A tyrosine on a loop, with a histidine right beside it, was the most distinctive residue of this site on the target, a bacterial non-heme iron oxygenase ferredoxin subunit. The complexes described here were all modelled, so both the structures and the binding outcomes are predictions rather than measurements.

Target sequence: MGEFVKVAKTSDIPAGTVKSFVVENEVIAIFNLNNNYYALKDQCSHMELPLSDGILEDDIIVCAYHGAEFDIKTGDVLCMPAVEPVESFEVKVEDEQIYVSID

Starting binder, 85 residues: SARRDIILANRDFVQWAYGLIENLDVSEARLEEARRRFDELMRALEDVRGDLEPGHFQALRDARRAGFEEFADEFRRVKRELENQ

Co-folded model of the target and the binder:
């Protein structure tokens, strides 16, 4: 189990949105879906542009740049033009604080 | 919002465009149609420039142009392969 690092408060990420954070030299997109929180590397696998610039539709993040789609819970790629998944990270919420494990 | 609309419209266009390649529907007329639709999307993006952060607008414009070139290259490659048979 990797070390959990405090990243944000739950209030920093409104429901239905995604925000970008720098955590231990990684850029992490954190998603709020109905007050459940998920974390992906903030880099689309197609052209390496930020997923946090995209649109969250239910549990799918739509890349702003080329419309690639990924599952926010797993990072699995869901459609072309992307063909590779995005790295996901474990998230823990305690006392309205969001923690992420980078390893 | 204007930003959401322009992102989702582009997603829909890209899925339609790559569908042409998947279905081997790779005529010159289809490529011309794809170009017209892409140009409309780029005009729509320009129309909402004021609603976007300047750096985000530039990144969107540049990435979409590069993405269309990538699509067109693949489209032409598949077209040539079909013509060789």
């Amino acid at each position: 189990m990797g070390e959990f690092v405090k990243v944000a408060k739950t209030s920093d990420i409104p429901a239905g949105t995604v925000k970008s954070f720098v955590v231990e030299n990684e850029v992490i997109a954190i998603f709020n879906l109905n007050n459940n929180y998920y974390a992906l590397k903030d880099q689309c696998s197609h052209m390496e542009l930020p997923l946090s610039d995209g649109i969250l539709e239910d549990d799918i993040i739509v890349c702003a740049y080329h419309g690639a789609e990924f599952d926010i819970k797993t990072g699995d790629v869901l459609c072309m033009p992307a063909v590779e998944p995005v790295e996901s990270f474990e998230v823990k919420v305690e006392d309205e604080q969001i923690y992420v494990s980078i390893d | 919002s204007a930003r959401r609309d322009i992102i989702l419209a582009n997603r829909d266009f890209v899925q339609w465009a790559y569908g042409l390649i998947e279905n081997l529907d790779v005529s010159e007329a289809r490529l011309e149609e794809a170009r017209r639709r892409f140009d409309e999307l780029m005009r729509a993006l320009e129309d909402v420039r004021g609603d976007l952060e300047p750096g985000h607008f530039q990144a969107l414009r540049d990435a979409r142009r590069a993405g269309f070139e990538e699509f067109a290259d693949e489209f032409r490659r598949v077209k040539r392969e079909l013509e060789n048979q």

The binder engaged the site with two helices. Helix 1 ran over the target's Ile55, Val62 and Ala64, placing arginines by the acidic Glu57 and Glu69, while helix 3 lay against the target's Tyr65 and His66. Every replacement below was made in the binder, on the best design up to that point, which I call the template.

Replacing Arg11 with Lys and Ala63 with Leu lowered predicted binding. Arg11 had formed salt bridges with the target's Glu57 and Glu69, and Ala63 had sat against target Tyr65. The variant gave no reliable pose, so neither replacement could be singled out.

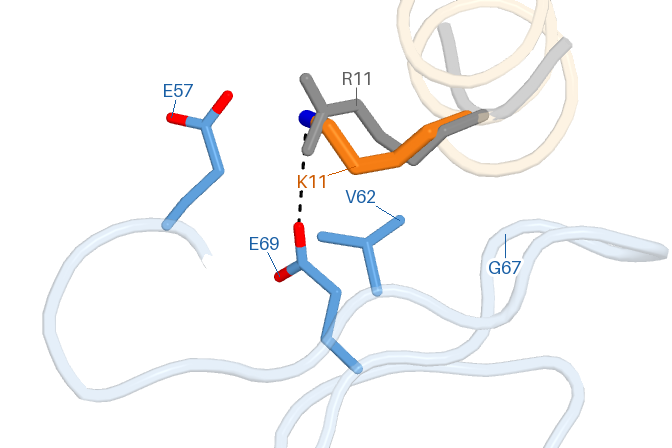
Binder Arg11 to Lys near target Glu57, Val62, Gly67 and Glu69, with the old side chain gray, the new one orange and target residues blue. In every panel, a dashed line is a polar contact in that particular model; the text counts only contacts that most of the models share.

With Leu8 to Lys, Arg11 to Glu and Ala59 to Gly, the binder fell far below the template in the predictions. Again there was no dependable pose. Glu11 would put a negative charge by the target's two glutamates, and Lys8 a charge where leucine had covered target Val62, both plausible costs.

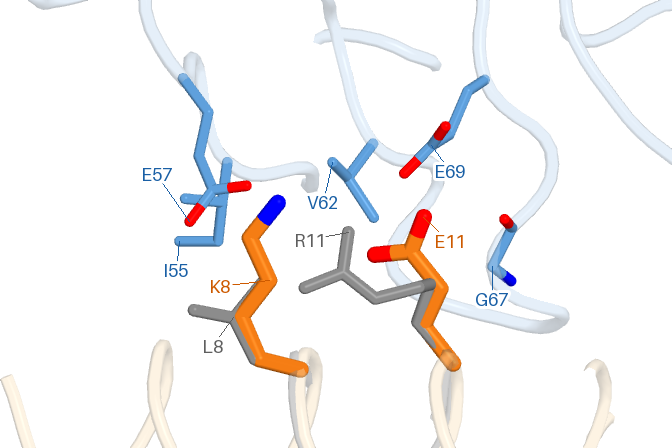
Binder Arg11 to Glu and Leu8 to Lys, overlaid on the template pose near target Ile55, Glu57, Val62 and Glu69.

With Arg3 to Ser, Asn10 to Arg and Arg11 to Ile, the modelled complex seemed much more loosely bound. It had no trustworthy geometry to inspect. Ile11 could not form salt bridges, and the other replacements removed side chains that had hydrogen bonded to the target backbone at Asp53 and Tyr65.

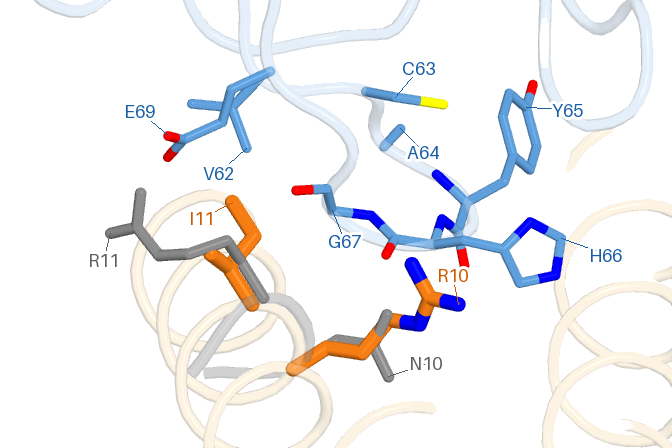
Binder Arg11 to Ile and Asn10 to Arg, overlaid on the template pose near target Val62, Tyr65 and Glu69.

Making Arg65 to Thr and Gly67 to Tyr raised predicted binding, and this variant became the template. Binder position 65 made no lasting contact either way, but Tyr67 rested against the target's His66, which glycine had only grazed. Binder Gln15 also reached target Cys79, while Ala63 lost a backbone hydrogen bond. The added ring was the likelier contributor, though it was not tested alone.

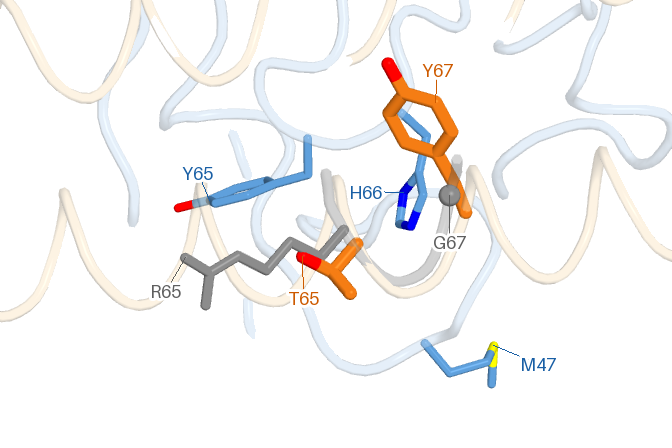
Binder Gly67 to Tyr and Arg65 to Thr near target Met47, Tyr65 and His66.

Glu22 to Lys, Ala63 to Lys and Arg64 to Glu gave a binder predicted to underperform the template. Lys63 reached the target's Leu49, Glu64 settled against target Tyr65, and Lys22 stayed clear. The extra contacts did not explain the decline, although charged groups may have been poorly suited to that largely nonpolar patch.

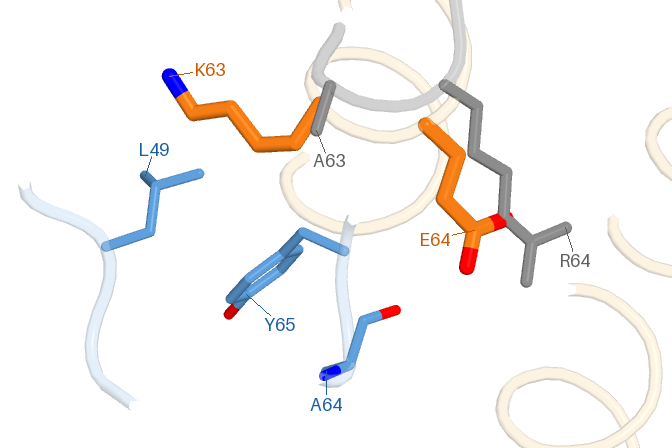
Binder Ala63 to Lys and Arg64 to Glu near target Leu49, Ala64 and Tyr65.

With Ile7 to Val and Tyr67 to Phe, the predicted complex seemed looser. Val7 still met the target's Ile55 and Ala64, but Phe67 no longer held against target His66, and binder Gln15 left target Cys79. The tyrosine hydroxyl may have helped seat the ring, though the smaller valine could also have cost something.

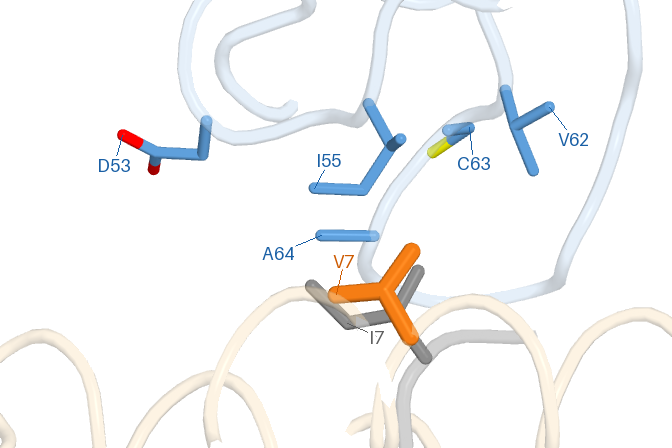
Binder Ile7 to Val near target Ile55, Val62 and Ala64.

Replacing Ala59 with Phe, Leu60 with Ile and Ala63 with Val reduced predicted binding. Phe59 and Val63 both extended to the target's Leu49, while Ile60 kept target Tyr65 but lost target Ala64. Any benefit from the added bulk may have been outweighed by a poorer fit at position 60.

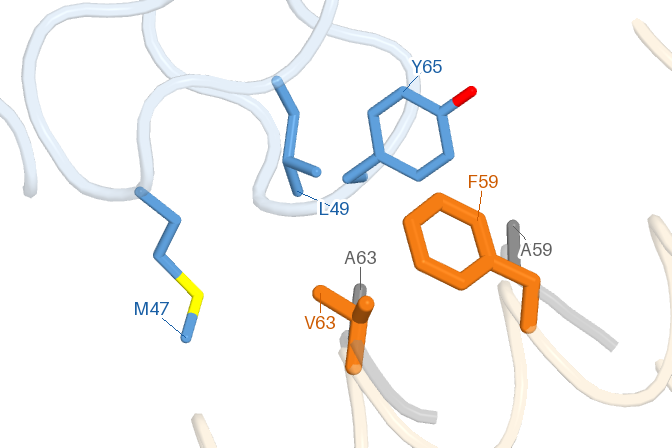
Binder Ala63 to Val and Ala59 to Phe near target Met47, Leu49 and Tyr65.

The variant with Asn10 to His, Tyr18 to Trp and His56 to Leu was predicted to outperform the template, and took its place. Leu56 lay against the target's Asp53, where histidine had made no lasting contact. Trp18 kept target Met80 but lost Pro81, and His10 only brushed target Tyr65. Binder Val14 gained target Met80, while Arg11 gave up its bridge to target Glu57. The improvement belonged to the three replacements as a set.

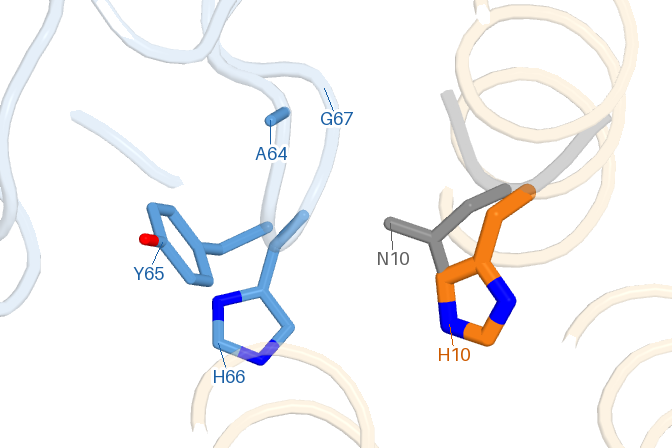
Binder Asn10 to His near target Ala64, Tyr65, His66 and Gly67.

With Leu56 to Phe and Leu60 to Lys, the modelled complex seemed far more loosely bound. No reliable pose emerged. Leu60 had covered the target's Ala64 and Tyr65, so a charge there was a likely liability, and Phe56 may have been too bulky beside target Asp53.

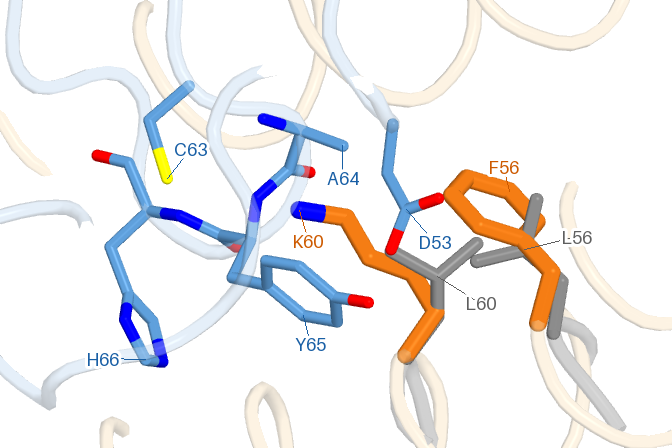
Binder Leu60 to Lys and Leu56 to Phe, overlaid on the template pose near target Asp53, Ala64 and Tyr65.

Making Arg3 to Gln and Arg11 to Lys left predicted binding about where it was, and the template was kept. Gln3 preserved the hydrogen bond to the backbone of target Asp53, and Lys11 preserved the salt bridge to target Glu69. In this template Arg11 was not bridging to target Glu57, which may have made lysine an easier substitute than in the starting binder.

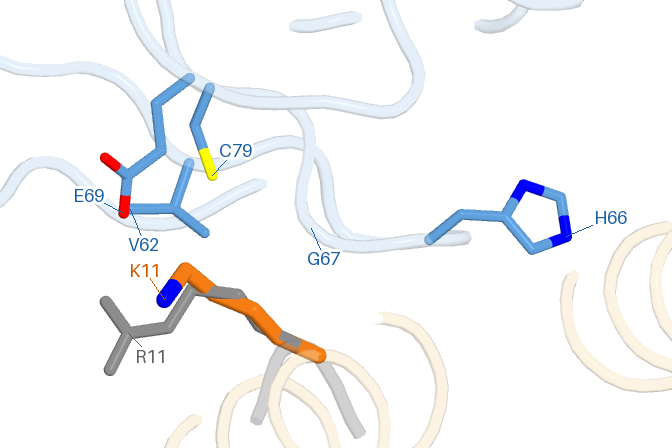
Binder Arg11 to Lys near target Val62, Gly67 and Glu69.

Gln15 to Asn with Tyr67 to Ile gave a binder predicted to perform far below the template. Tyr67 had by then spanned the target's His46, His66 and Pro81, whereas Ile67 reached only His46. Asn15 traded target Met80 for Cys79 and a hydrogen bond to Glu69. Losing the broad ring probably mattered, although contacts shifted along both helices.

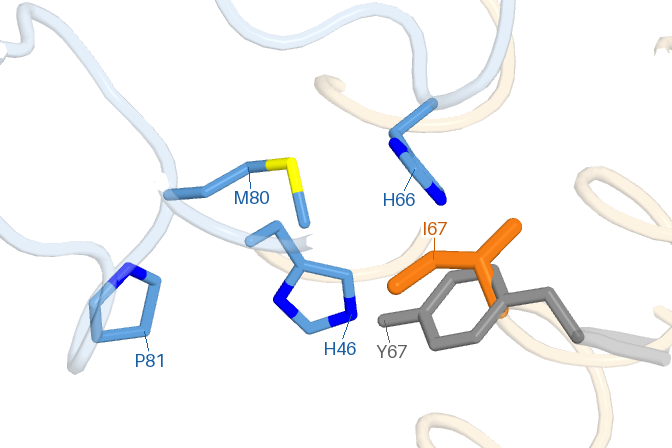
Binder Tyr67 to Ile near target His46, His66, Met80 and Pro81.

With Val14 to Phe and Leu60 to Val, the predicted complex seemed much looser. Despite its size, Phe14 lost the contact valine had made with target Met80. Val60 kept target Tyr65 but lost target Ala64, just as isoleucine had, suggesting that side chains branched close to the backbone fitted poorly there.

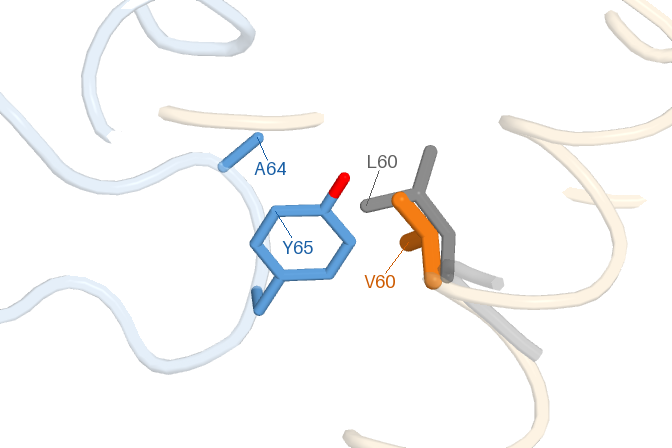
Binder Leu60 to Val near target Ala64 and Tyr65.

Replacing Ile7 with Thr, Gln15 with Val and Leu60 with Met lowered predicted binding. Thr7 kept the target's Ala64 but lost Gly54 and Ile55, Val15 scarcely reached target Met80, and Met60 lost target Ala64. All three thinned the packing, and the last hinted that position 60 needed leucine's shape as well as its hydrophobicity.

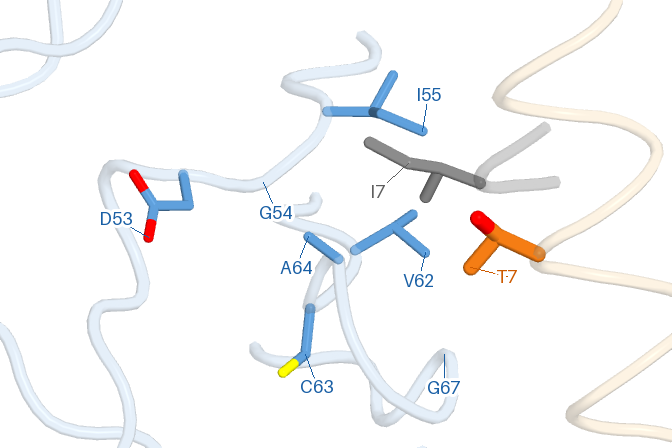
Binder Ile7 to Thr near target Gly54, Ile55, Val62 and Ala64.

The variant with Leu24 to Gly and Arg64 to Trp outperformed the template in the predictions and was carried forward. Position 24, in a binder loop, stayed away from the target. Arg64 had hydrogen bonded to the backbone of target Ala64 and Tyr65; Trp64 kept the bond to Ala64 and laid its ring against Tyr65. Binder Arg11 also regained its bridge to target Glu57, and His10 met target His66. An indole offers both a donor and a broad face, which plausibly suited this spot, though Gly24 may have contributed.

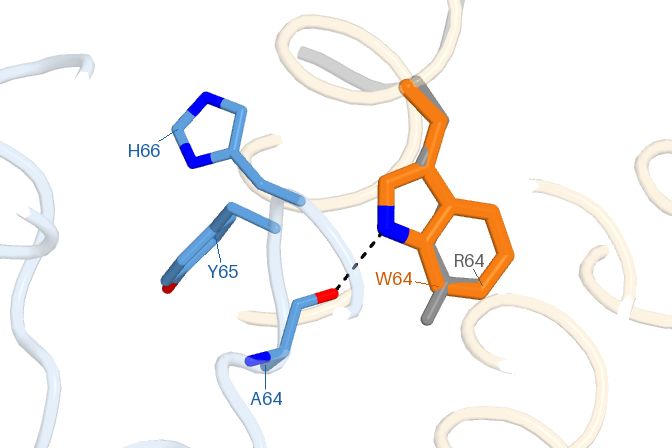
Binder Arg64 to Trp near target Ala64, Tyr65 and His66.

With Arg3 to Val and Arg4 to Glu, the modelled complex seemed far more loosely bound. Val3 could not hydrogen bond to the backbone of target Asp53. Glu4 still lay on target Ile55 but lost the salt bridge to Glu57, and the charge reversal probably added repulsion on this acidic surface.

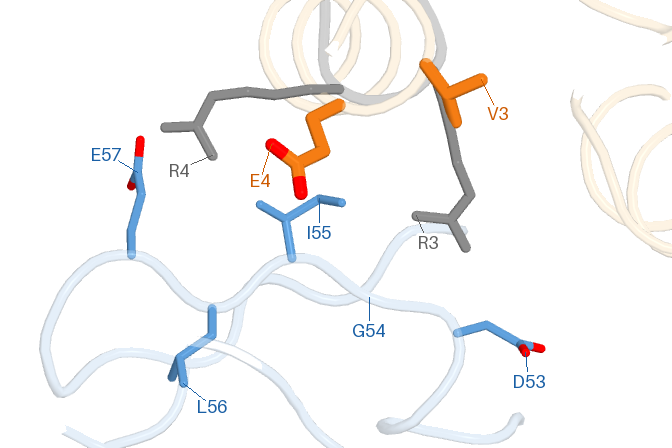
Binder Arg4 to Glu and Arg3 to Val near target Asp53, Ile55 and Glu57.

Making Glu22 to Asp and Ala59 to Val left predicted binding essentially unchanged, so the template stayed. Position 22 remained out of contact. Val59 pressed on target Tyr65, which alanine had only skimmed, but that brought no evident benefit.

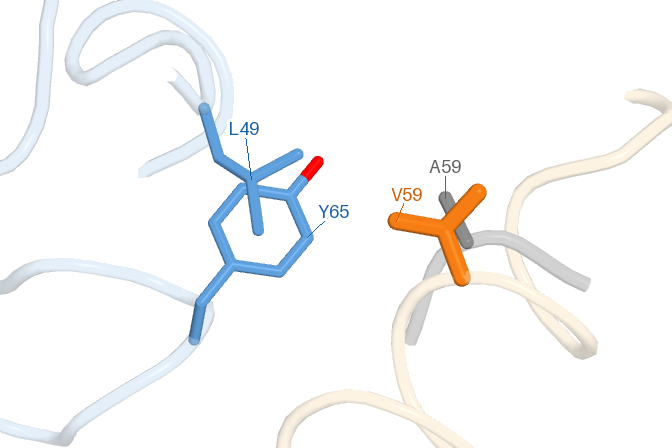
Binder Ala59 to Val near target Leu49 and Tyr65.

Leu8 to Val, Val14 to Ile and Leu56 to Val gave a binder predicted to underperform the template by a wide margin. Leu8 had covered the target's Ile55, Glu57 and Val62, while Val8 merely grazed the first two. Val56 likewise drew back from target Asp53, and position 14 stayed marginal. The two valines were probably too short.

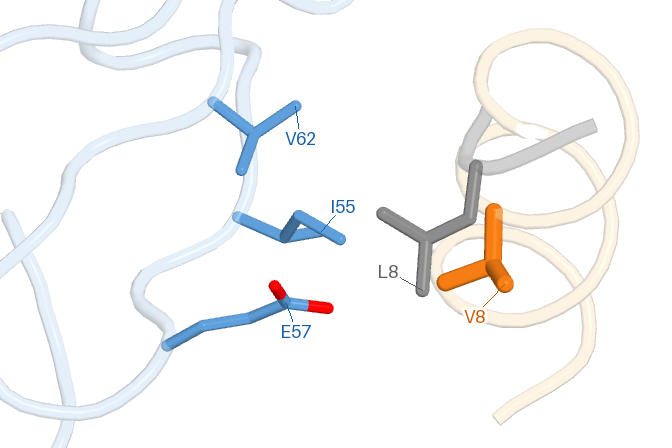
Binder Leu8 to Val near target Ile55, Glu57 and Val62.

With Arg4 to Ile, His10 to Asn and Ala63 to Leu, the predicted complex seemed much looser. Ile4 kept target Ile55 but could not bridge to Glu57. Asn10 exchanged packing on target His66 for a hydrogen bond to the backbone of Tyr65, and Leu63 found no partner beyond the Tyr65 that alanine already touched. The missing salt bridge was a plausible cause, though not an isolated one.

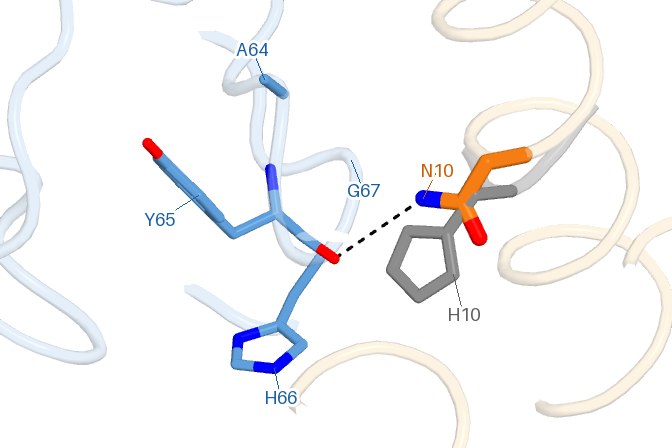
Binder His10 to Asn near target Ala64, Tyr65, His66 and Gly67.

Replacing Arg11 with His and Glu22 with Arg lowered predicted binding. His11 still lay on the target's Val62 and Gly67 and hydrogen bonded to Glu69, but both salt bridges were gone. Arg22 only brushed target Met80. A mostly neutral histidine probably could not stand in for a full positive charge.

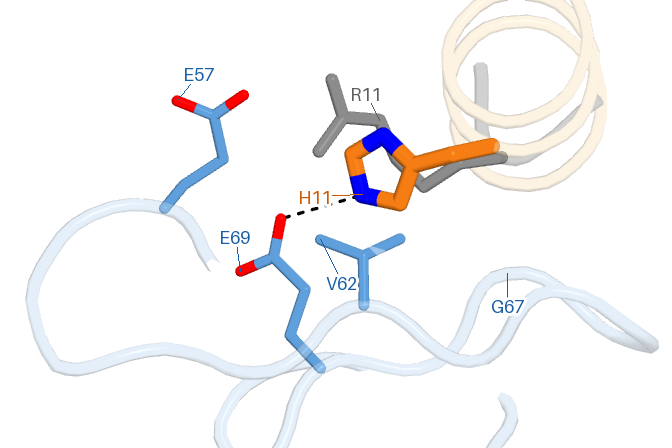
Binder Arg11 to His near target Glu57, Val62, Gly67 and Glu69.

The best design overall was the template carrying Asn10 to His, Tyr18 to Trp, Leu24 to Gly, His56 to Leu, Arg64 to Trp, Arg65 to Thr and Gly67 to Tyr. It was predicted to bind far better than the starting binder, with a confidently modelled interface.

Final sequence: SARRDIILAHRDFVQWAWGLIENGDVSEARLEEARRRFDELMRALEDVRGDLEPGLFQALRDAWTAYFEEFADEFRRVKRELENQ

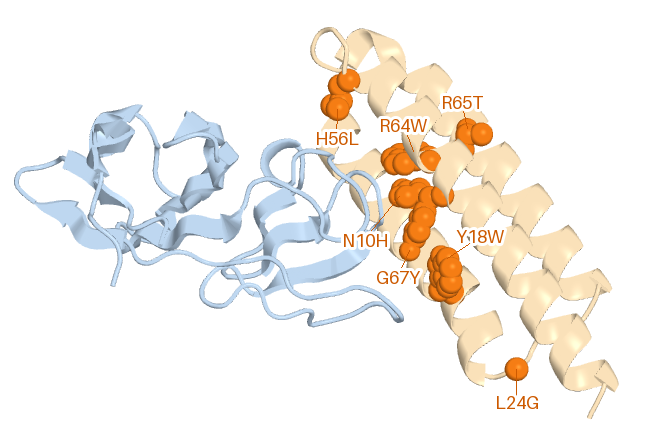
The whole final complex, with the target pale blue, the binder pale orange and the side chains that differ from the start as orange spheres.

On helix 1, the predictions favored positive charge at binder positions 4 and 11, facing the target's Glu57 and Glu69. Arginine at 11 could reach both, and lysine was tolerated in one template. They also favored a hydrogen bond donor at position 3 for the backbone of target Asp53, and full-length Ile7 and Leu8 over the patch formed by target Ile55, Val62 and Ala64. Further along, binder His10 met target His66, Gln15 hydrogen bonded to target Glu69, and Trp18 rested on target Pro81.

On helix 3, the predictions favored Leu56 against target Asp53, Leu60 across target Ala64 and Tyr65, a small Ala63, and aromatic Trp64 and Tyr67 against target Tyr65 and His66, respectively. They argued against acidic or neutral residues at 4 and 11, shorter side chains at 7, 8 and 56, added bulk at 63, and the replacements tried for Leu60 and Tyr67. Because every variant combined several replacements, these preferences are inferences from recurring patterns.